The target is protein RnfH from Haemophilus influenzae: MNQINIEIAYAFPERYYLKSFQVDEGITVQTAITQSGILSQFPEIDLSTNKIGIFSRPIKLTDVLKEGDRIEIYRPLLADPKEIRRKRAAEQAAAKDKEKGA

The starting binder is an antibody Fv: VH: QVQLQQSGPRLVRPSQTLSLTCAISGDSIDKSYSFSSWIRQSPSRGLEWLGRTFPYGPGMDDYAVSVKSRITVNPDTSRNQFTLQLNSVTPEDTALYYCARWLFGKDDDGSVFAYWGQGTLVTVSS VL: QSALTQPASVSGSPGQSITISCTGTSSDTRYRYGVSWYQQHPDKAPKVLLYEDSKRPSGVSSRFSGSKSGNTASLTISGLQAEDQADYHCSSAGSRGKLVFGGGTKLTVL

Here is the predicted structure of the unmutated complex.
């Protein structure tokens, strides 16, 4: 069974996780995350809500990894009143832009 | 509306450090779905990606191999800006420098550079 | 490190369609992440036209279309207009996601 080298990263203000793994060729993103044990170490990670990318590109949990890939698990927005207000403004602006574009 | 405003010196002597700043308005640098990068352009090399800062952890920054030993890209979340430092410059570092950001999470703006600064022509000469 | 090869220049008349190519090698992992295209007018920053080979961001004219076959991506501009006169750059993510640009193509509208 051919092996590939990958990395998994998860970062937030006070701490971060970046580890390298050797995994079977053909592995999916979801399986690699599960096998790493990162979900047990960081129980706040929820694969249905955390955004995930490979080198700043959005990806799906079913995508197949390649040699040298880094899975990046992005932190959720903090519950900060200023950030909540900014998020609401951005969502309202995006909705308004789509309405104009229709 | 997101705008990127660049500042920094336009003339740097060989062996010195080139430092540029990119100030962001209309968006937050540490928004979890956006990334900050530097790109330069010269007639001989065209567009050349230099590196990015990853706002969610210092160990996740990444740099082009050609400059990796000399470059740092740093976020400054308190001032909503990010910087480029390129050490030990030579005349070959003469170029038009751009900062750029892209959004992650809306289908229409995918993983491309959606916002660019105005550009700063930096000359490295004695 | 690896180059994406573009023609140095192309030209066309108003109303015509033109195509700009961007070619890498078959072993080049940059093509797994898709090709992006940027338009750059003189003294201006580049502007994204296409990403993931053929997707258009909001606000980009449907006159710009893209395709990829093997190791060659193509940008097609239909209904050529004077304001299309610009430099065009392709890019892709290389190994470990490092971004690489082609050498650029100058489009002249005659």
């Amino acid at each position: 069974m051919n092996q590939i080298n990958i990395e998994i990263a998860y970062a937030f203000p006070e701490r971060y996780y970046l580890k390298s793994f050797q995994v079977d060729e053909g592995i999916t993103v979801q399986t690699a995350i599960t096998q790493s044990g990162i979900l047990s170490q960081f129980p706040e990670i929820d694969l249905s809500t955390n955004k995930i990318g490979i080198f700043s590109r959005p990806i799906k949990l079913t995508d197949v990894l390649k040699e040298g890939d880094r899975i990046e698990i992005y932190r959720p927005l903090l519950a900060d009143p200023k950030e909540i207000r900014r998020k609401r403004a951005a969502e309202q602006a995006a909705a308004k832009d789509k309405e104009k574009g229709a | 509306q997101v705008q990127l405003q660049q500042s920094g010196p336009r003339l740097v002597r060989p062996s010195q450090t080139l430092s540029l700043t990119c100030a962001i308005s209309g968006d937050s640098i540490d928004k979890s779905y956006s990334f900050s990068s530097w790109i330069r352009q010269s007639p001989s090399r065209g567009l050349e990606w230099l590196g990015r800062t990853f706002p969610y952890g210092p160990g996740m920054d990444d740099y082009a191999v050609s400059v990796k030993s000399r470059i740092t890209v740093n976020p400054d979340t308190s001032r909503n800006q990010f910087t480029l430092q390129l050490n030990s410059v030579t005349p070959e570092d003469t170029a038009l420098y751009y900062c750029a950001r892209w959004l992650f999470g809306k289908d229409d703006d995918g993983s491309v550079f959606a916002y660019w600064g105005q550009g700063t022509l930096v000359t490295v000469s004695s | 490190q690896s180059a994406l090869t573009q023609p140095a220049s192309v030209s066309g008349s108003p109303g015509q369609s033109i195509t700009i190519s961007c070619t890498g090698t078959s072993s080049d992992t940059r093509y797994r992440y898709g090709v992006s295209w940027y338009q750059q007018h003189p003294d201006k920053a580049p502007k994204v036209l296409l990403y993931e080979d053929s997707k258009r961001p909001s606000g980009v004219s449907s006159r710009f279309s893209g395709s990829k076959s093997g190791n060659t991506a193509s940008l097609t501009i239909s209904g050529l207009q004077a304001e299309d006169q610009a430099d065009y750059h392709c890019s892709s993510a290389g190994s470990r996601g490092k971004l690489v640009f082609g050498g650029g193509t100058k489009l002249t509208v005659l």

All structures and effects on binding described here are computed, not measured. Numbering runs sequentially along each chain rather than by an antibody scheme. Binder residues are marked heavy or light, and unmarked residues belong to the target.

The site combines strand residues, including A9, A11, E72 and Y74, with loops rich in arginine and lysine. At the start, heavy F35, heavy W102 and heavy F104 gather around S56, while CDR-H2 reaches A9, A11, F12 and Y16. The light chain meets R57 and forms salt bridges with E7 and D69. This design is the first baseline, the best so far, on which a round's replacements are made.

Round 1 tries heavy W102G, replacing a CDR-H3 tryptophan that rests on S56. Predicted target engagement is comparable to the baseline. Glycine makes no lasting contact, but the binder shifts and heavy D27 pairs with R88, which may compensate. A tie leaves the baseline unchanged.

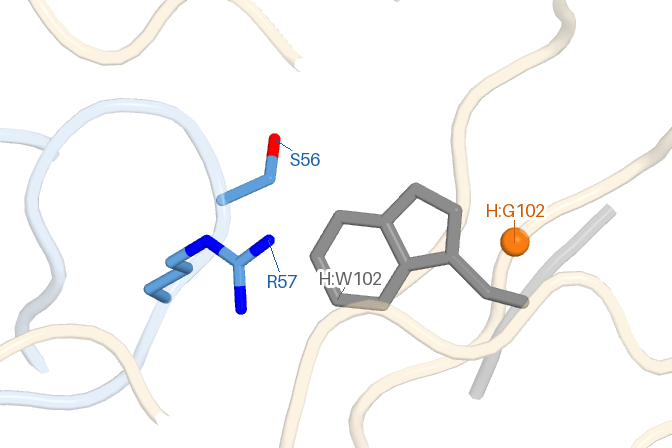
Heavy W102G is shown with the old side chain in gray, the new residue in orange and target S56 and R57 in blue. Here and below, any dashes link polar atoms that lie close in one sampled model; the text follows the consensus of the predictions, so the two can differ.

Round 2 combines heavy F54I with light R32N/Y33W. Heavy F54 has no steady contact, light R32 touches K66 and pairs with D69, and light Y33 lies against I54 and R57 while hydrogen bonding to D69. With these replacements, the binder is expected to bind about as tightly. Heavy I54 grazes A11, and both light positions lose D69. Light W33 keeps the contacts with I54 and R57, suggesting that either aromatic ring serves there.

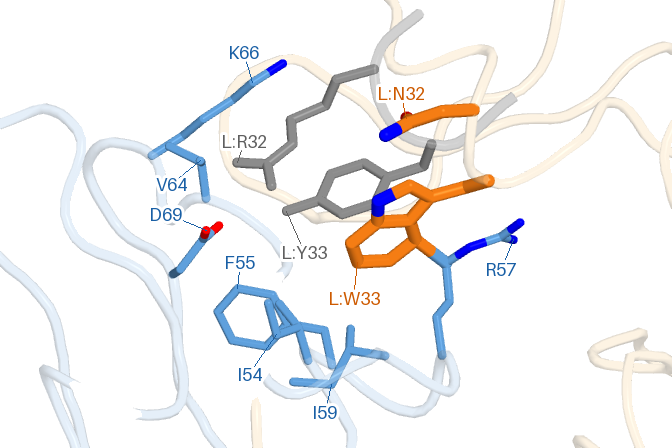
Light R32N/Y33W is shown with target I54, F55, R57, I59, V64, K66 and D69.

Round 3 makes heavy F104R, where phenylalanine lies across S56, R57, P58 and Y74. I'd call it neutral for predicted binding. In a shifted pose, arginine still touches P58 and Y74 and hydrogen bonds to the latter. Its long side chain probably stands in for part of the ring.

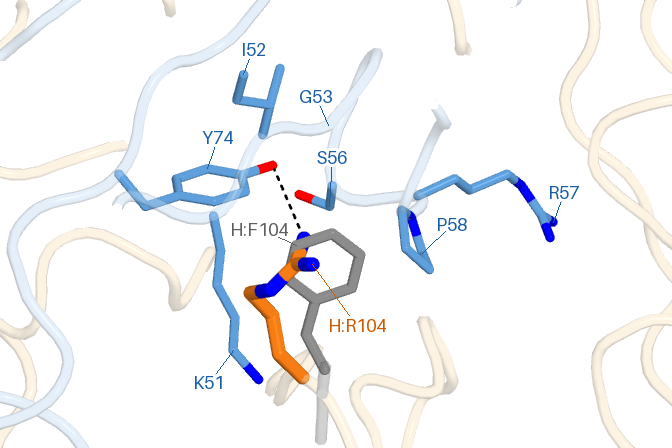
Heavy F104R is shown with target K51, I52, G53, S56, R57, P58 and Y74.

Round 4, heavy D30Y/F104M, replaces the same ring along with an aspartate whose backbone bonds to R75. For this variant, modelled binding is essentially unchanged. The pose moves, heavy Y30 reaches R88 and E91, and methionine covers the ring's former partners plus K51. Packing here apparently does not require an aromatic group.

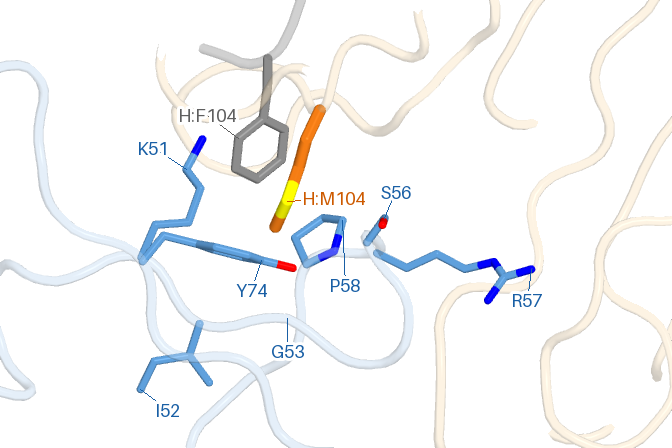
Heavy F104M is shown with target K51, I52, G53, S56, R57, P58 and Y74, the old binder overlaid on the new pose.

Round 5 tests heavy M60K, at a CDR-H2 methionine touching A9, A11 and E72. Following the replacement, the complex is predicted to be about equally stable. Lysine finds no steady partner, and the binder shifts, losing some light-chain contacts. The contacts do not explain why this costs so little.

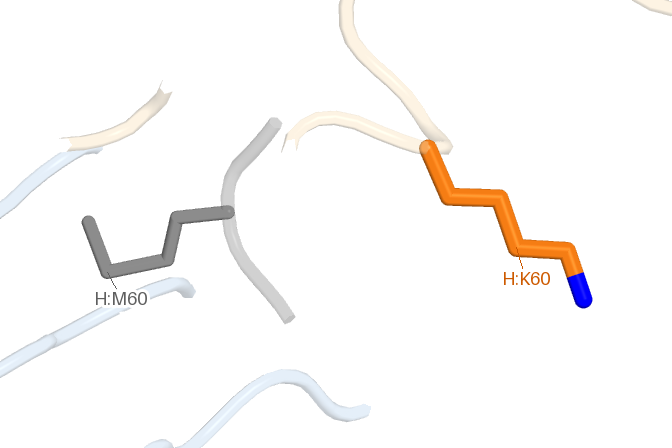
Heavy M60K is shown with the old binder overlaid on the new pose and no target residue close enough to draw.

Round 6 returns to the tryptophan on S56 with heavy W102N. Computed engagement is similar to the baseline. Asparagine only brushes S56, while heavy Y33 and heavy R52 gain hydrogen bonds to the target backbone. Together with the glycine result, this suggests that the large ring is dispensable.

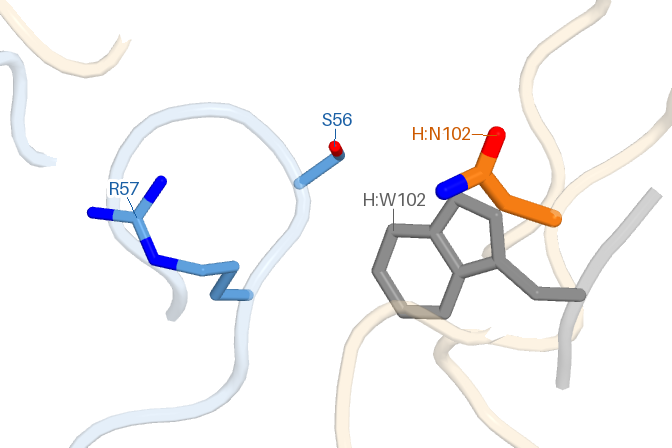
Heavy W102N is shown with target S56 and R57.

Round 7 makes heavy Y56W in CDR-H2, where tyrosine leans on R75 and shares a backbone hydrogen bond with F12. The binder is expected to hold about as tightly. Tryptophan lies against A11, Y74 and R75, so broader packing may offset the lost hydrogen bond.

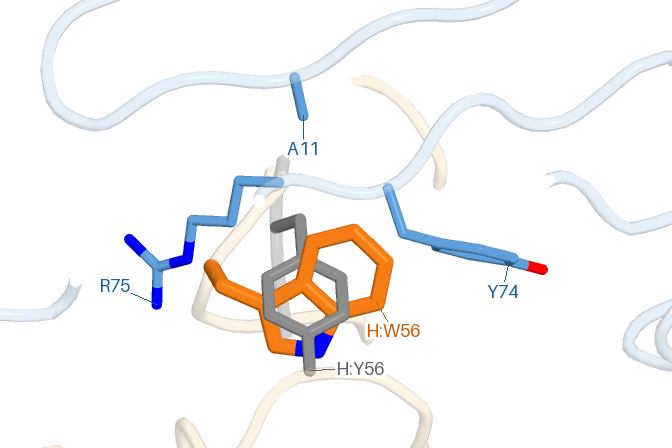
Heavy Y56W is shown with target A11, Y74 and R75.

Round 8 introduces heavy S32D/S36W/K106D. Heavy S32 touches R75 and L77 and bonds to the R75 backbone, while the other two have no steady contacts. I'd call this a winner for predicted binding by a large margin, and it becomes the baseline. Heavy D106 forms a salt bridge with K82, heavy D32 grazes L77, and heavy W36 has no lasting target contact. Added negative charge plausibly suits this basic surface, and the tryptophan might act indirectly, but no replacement can be credited alone.

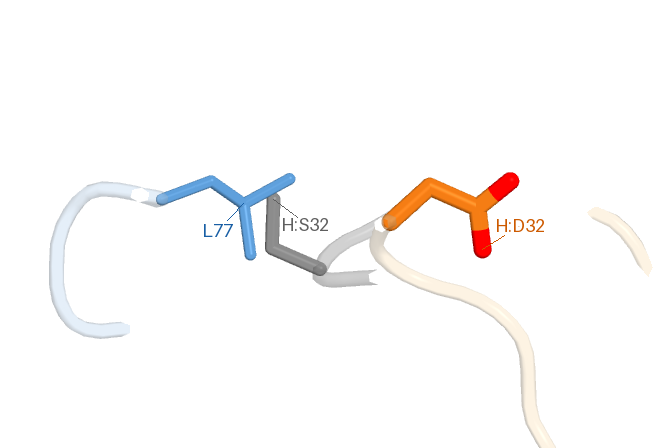
Heavy S32D is shown with target L77, the old binder overlaid on the new pose.

Round 9 pairs heavy F35W with light L99H. The phenylalanine sits on S56 and Y74, and the leucine just reaches R57. For this variant, predicted binding improves, and both replacements are carried forward. Tryptophan extends the packing to E72, histidine hydrogen bonds to R57, and heavy D62 gains a salt bridge with R70. Giving R57 a polar partner may help, although the two changes are not tested separately.

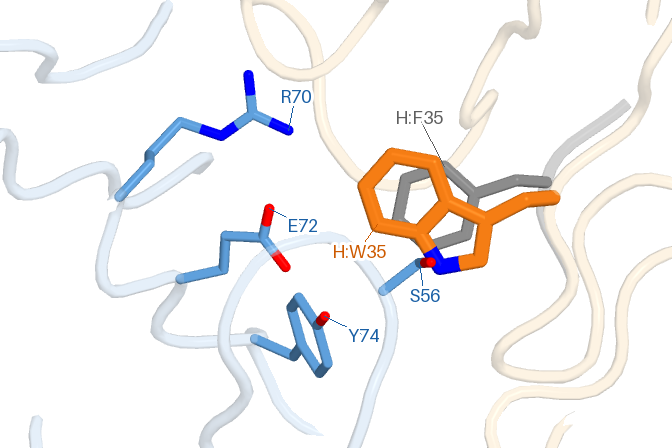
Heavy F35W is shown with target S56, R70, E72 and Y74.

Round 10 combines heavy D27W/W35N with light T29R. Of the old residues, only heavy W35 has steady contacts, with S56, E72 and Y74. The modelled complex is about as stable as the baseline. The pose shifts, and all three new residues make only glancing contacts. A new salt bridge from heavy K31 to E83 may make up for the lost packing.

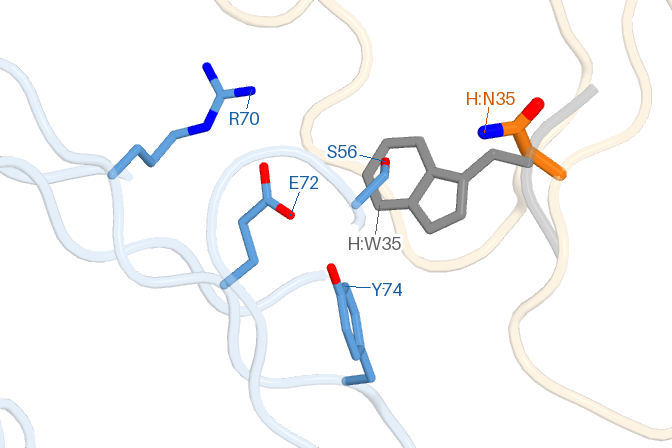
Heavy W35N is shown with target S56, R70, E72 and Y74.

Round 11, heavy W35I/R52Q, changes that tryptophan and an arginine that hydrogen bonds to S56 near the like charges of R57 and R70. Predicted engagement is comparable to the baseline. Isoleucine touches only S56, and glutamine preserves the hydrogen bond without the charge. Reduced repulsion may balance reduced packing.

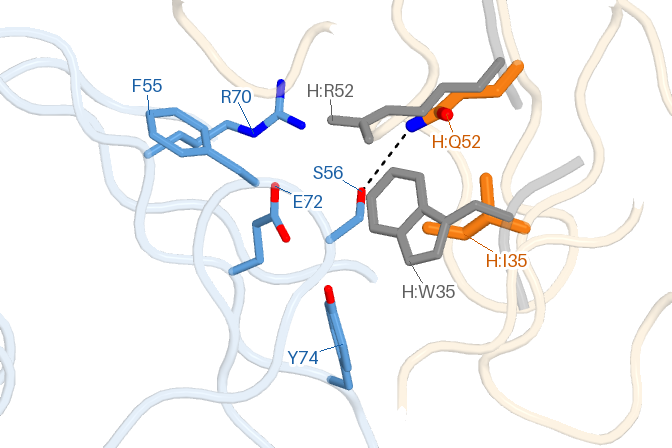
Heavy W35I/R52Q is shown with target F55, S56, R70, E72 and Y74.

Round 12 tries light G97M, at a CDR-L3 glycine whose backbone hydrogen bonds to R57. With methionine, the binder is expected to bind less tightly, so glycine stays. The hydrogen bond disappears, methionine merely brushes F55, and the shifted pose separates heavy D62 from R70. The loop probably needs glycine's small size or flexibility to present its backbone to R57.

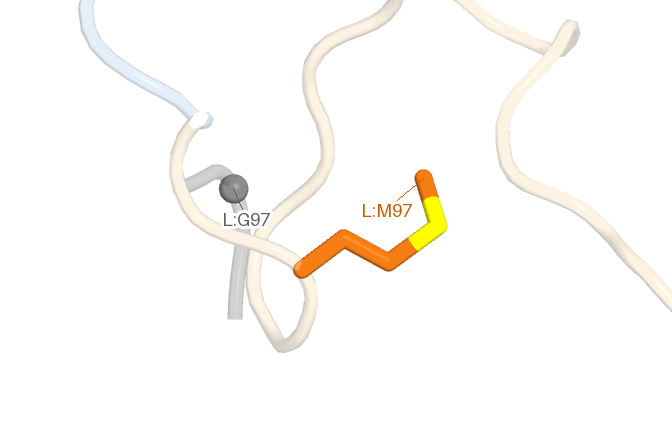
Light G97M is shown with the old binder overlaid on the new pose and no target residue close enough to draw.

Round 13 makes light Y31R, at a CDR-L1 tyrosine with no steady target contact. On the prediction, I'd call it a winner for binding, and it joins the baseline. As the pose adjusts, arginine forms a salt bridge with D69 and hydrogen bonds to the V64 backbone. Its reach and positive charge likely suit this acidic spot on an otherwise largely basic site.

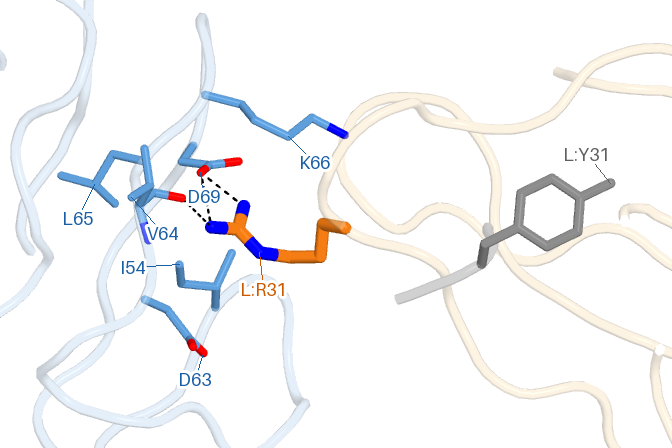
Light Y31R is shown with target I54, D63, V64, L65, K66 and D69, the old binder overlaid on the new pose.

Round 14 tests heavy W35A, where tryptophan now touches S56 and E72 and hydrogen bonds to Y74. For this variant, computed binding stays about the same. Alanine loses those contacts, but the binder resettles with heavy F54 against S56. Like the asparagine and isoleucine variants, this suggests that other residues can compensate for a smaller side chain here.

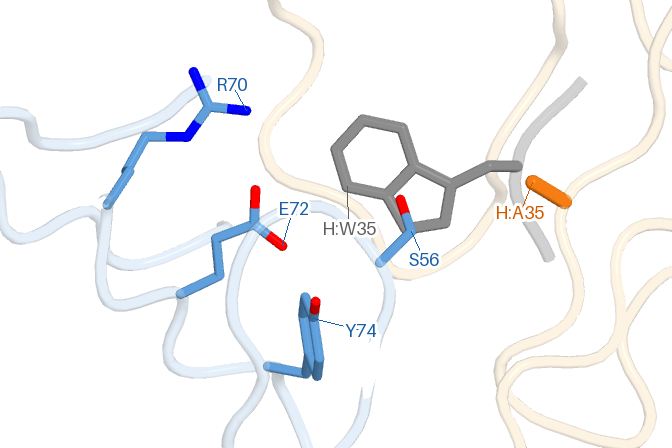
Heavy W35A is shown with target S56, R70, E72 and Y74.

Round 15 introduces light D28Q, replacing an aspartate paired with K66. Afterward, the complex is predicted to be about equally stable. Glutamine has no lasting contact, but in the shifted pose heavy D30 pairs with R75 and heavy D106 with K51, perhaps offsetting the lost salt bridge.

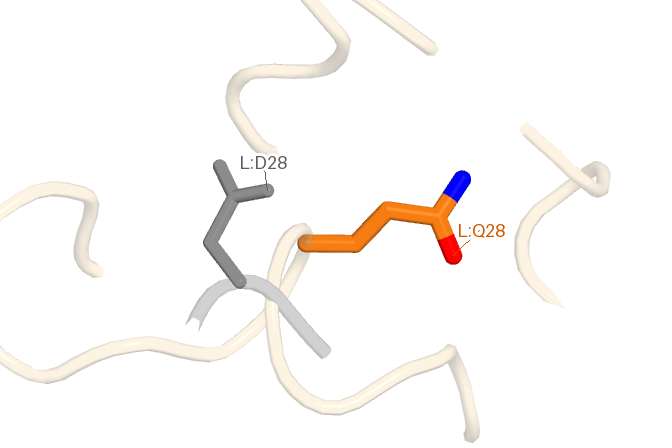
Light D28Q is shown with the old binder overlaid on the new pose and no target residue close enough to draw.

Round 16 makes heavy Y33S/D107W. The tyrosine lies against K51, Y74 and L77 and bonds to the R75 backbone, while the aspartate grazes R86. Predicted engagement is reduced, and the baseline stands. The pose changes, serine only skims K51 and Y74, and tryptophan finds no steady partner. Losing the tyrosine's contacts is a plausible cause, but removing a negative charge near R86 could also matter.

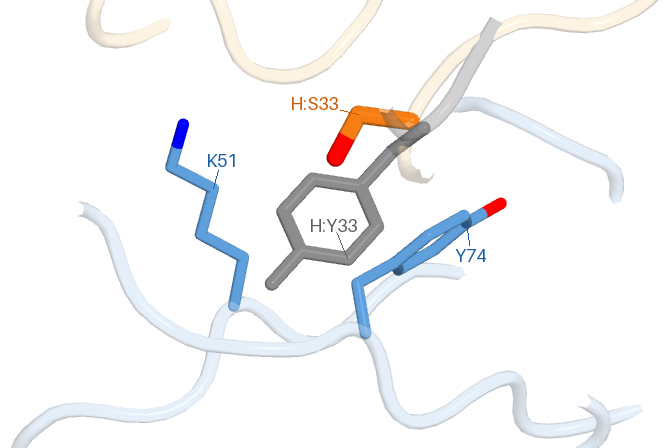
Heavy Y33S is shown with target K51 and Y74, the old binder overlaid on the new pose.

Round 17 revisits the partner of K66 with light D28E. The binder is expected to bind about as tightly as the baseline. Glutamate keeps the charge yet loses the salt bridge, possibly because of its extra length. Since glutamine also ties, that bridge seems optional.

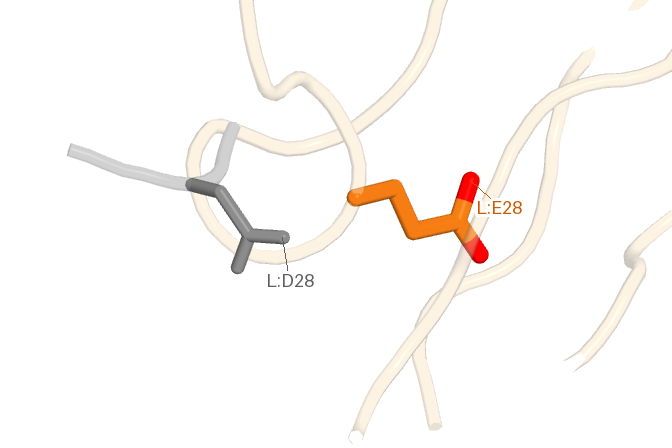
Light D28E is shown with the old binder overlaid on the new pose and no target residue close enough to draw.

Round 18 tries heavy V112G, at a CDR-H3 valine without a steady target contact. I'd call it neutral for modelled binding. Glycine has no target partner either, and the contacts gained and lost elsewhere appear to cancel.

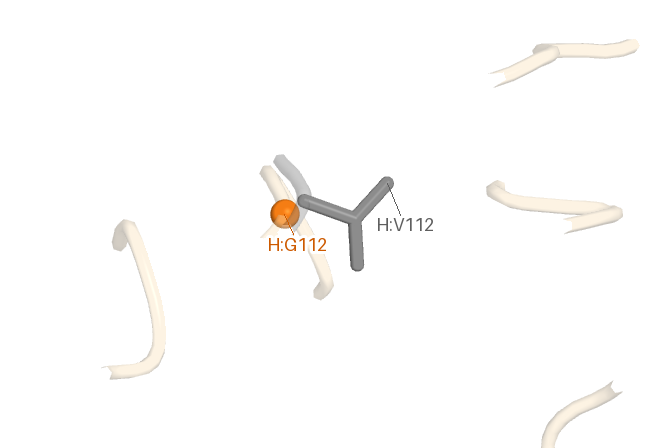
Heavy V112G is shown with no target residue close enough to draw.

Round 19 tests light R31G/R96F. Light R31 holds D69 and the V64 backbone, while light R96 pairs with E7, touches F55 and bonds to the G68 backbone, close to the like charge of R70. For this variant, predicted binding deteriorates, and neither replacement is kept. In a shifted pose, glycine grazes K66, and phenylalanine lies against N5, I6, E7 and G68, with a backbone hydrogen bond to G68. The new packing probably cannot replace the salt bridges, though the cost cannot be divided between the two positions.

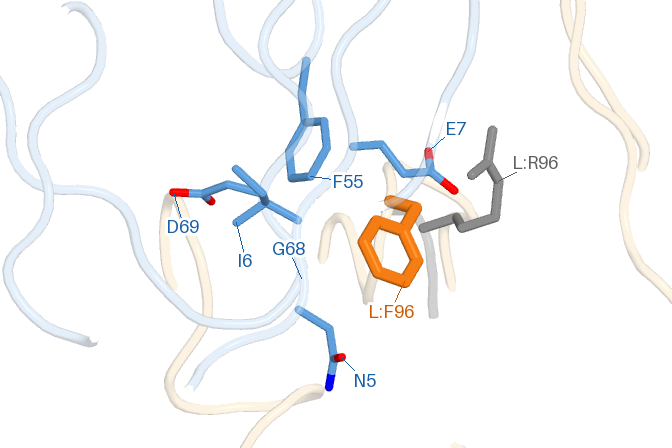
Light R96F is shown with target N5, I6, E7, F55, G68 and D69, the old binder overlaid on the new pose.

The best design overall carries heavy S32D/F35W/S36W/K106D and light Y31R/L99H. It is predicted to bind far better than the start, and its interface is modelled with confidence.

Its sequence is: VH: QVQLQQSGPRLVRPSQTLSLTCAISGDSIDKDYSWWSWIRQSPSRGLEWLGRTFPYGPGMDDYAVSVKSRITVNPDTSRNQFTLQLNSVTPEDTALYYCARWLFGDDDDGSVFAYWGQGTLVTVSS VL: QSALTQPASVSGSPGQSITISCTGTSSDTRRRYGVSWYQQHPDKAPKVLLYEDSKRPSGVSSRFSGSKSGNTASLTISGLQAEDQADYHCSSAGSRGKHVFGGGTKLTVL

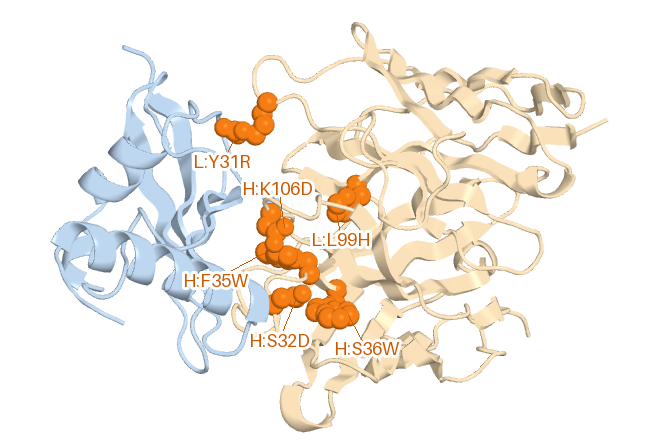
The final complex is shown with the target in pale blue, the binder in pale orange and the side chains that differ from the start as orange spheres.

For this target, the predictions favor matching charge patch by patch. The clearest single gain is light R31, which reaches D69 and the V64 backbone, while light R96 serves E7. Basic patches appear to suit acidic heavy-chain residues, although that evidence comes from a combined replacement. In the final model heavy D62 pairs with R70, and heavy D109, rather than heavy D106, pairs with K82.

The favored interface also has an aromatic heavy Y33 against K51, Y74 and L77, and hydrogen bonds to R57 from light H99 and the backbone of light G97. Heavy W35, heavy W102 and heavy F104 cover the area around S56, but each tolerates quite different side chains, so extensive contact need not make a residue essential. The predictions argue against adding bulk at light 97, removing the arginines at light 31 and 96 together, or shrinking heavy Y33 while exchanging heavy D107 for a large hydrophobic residue.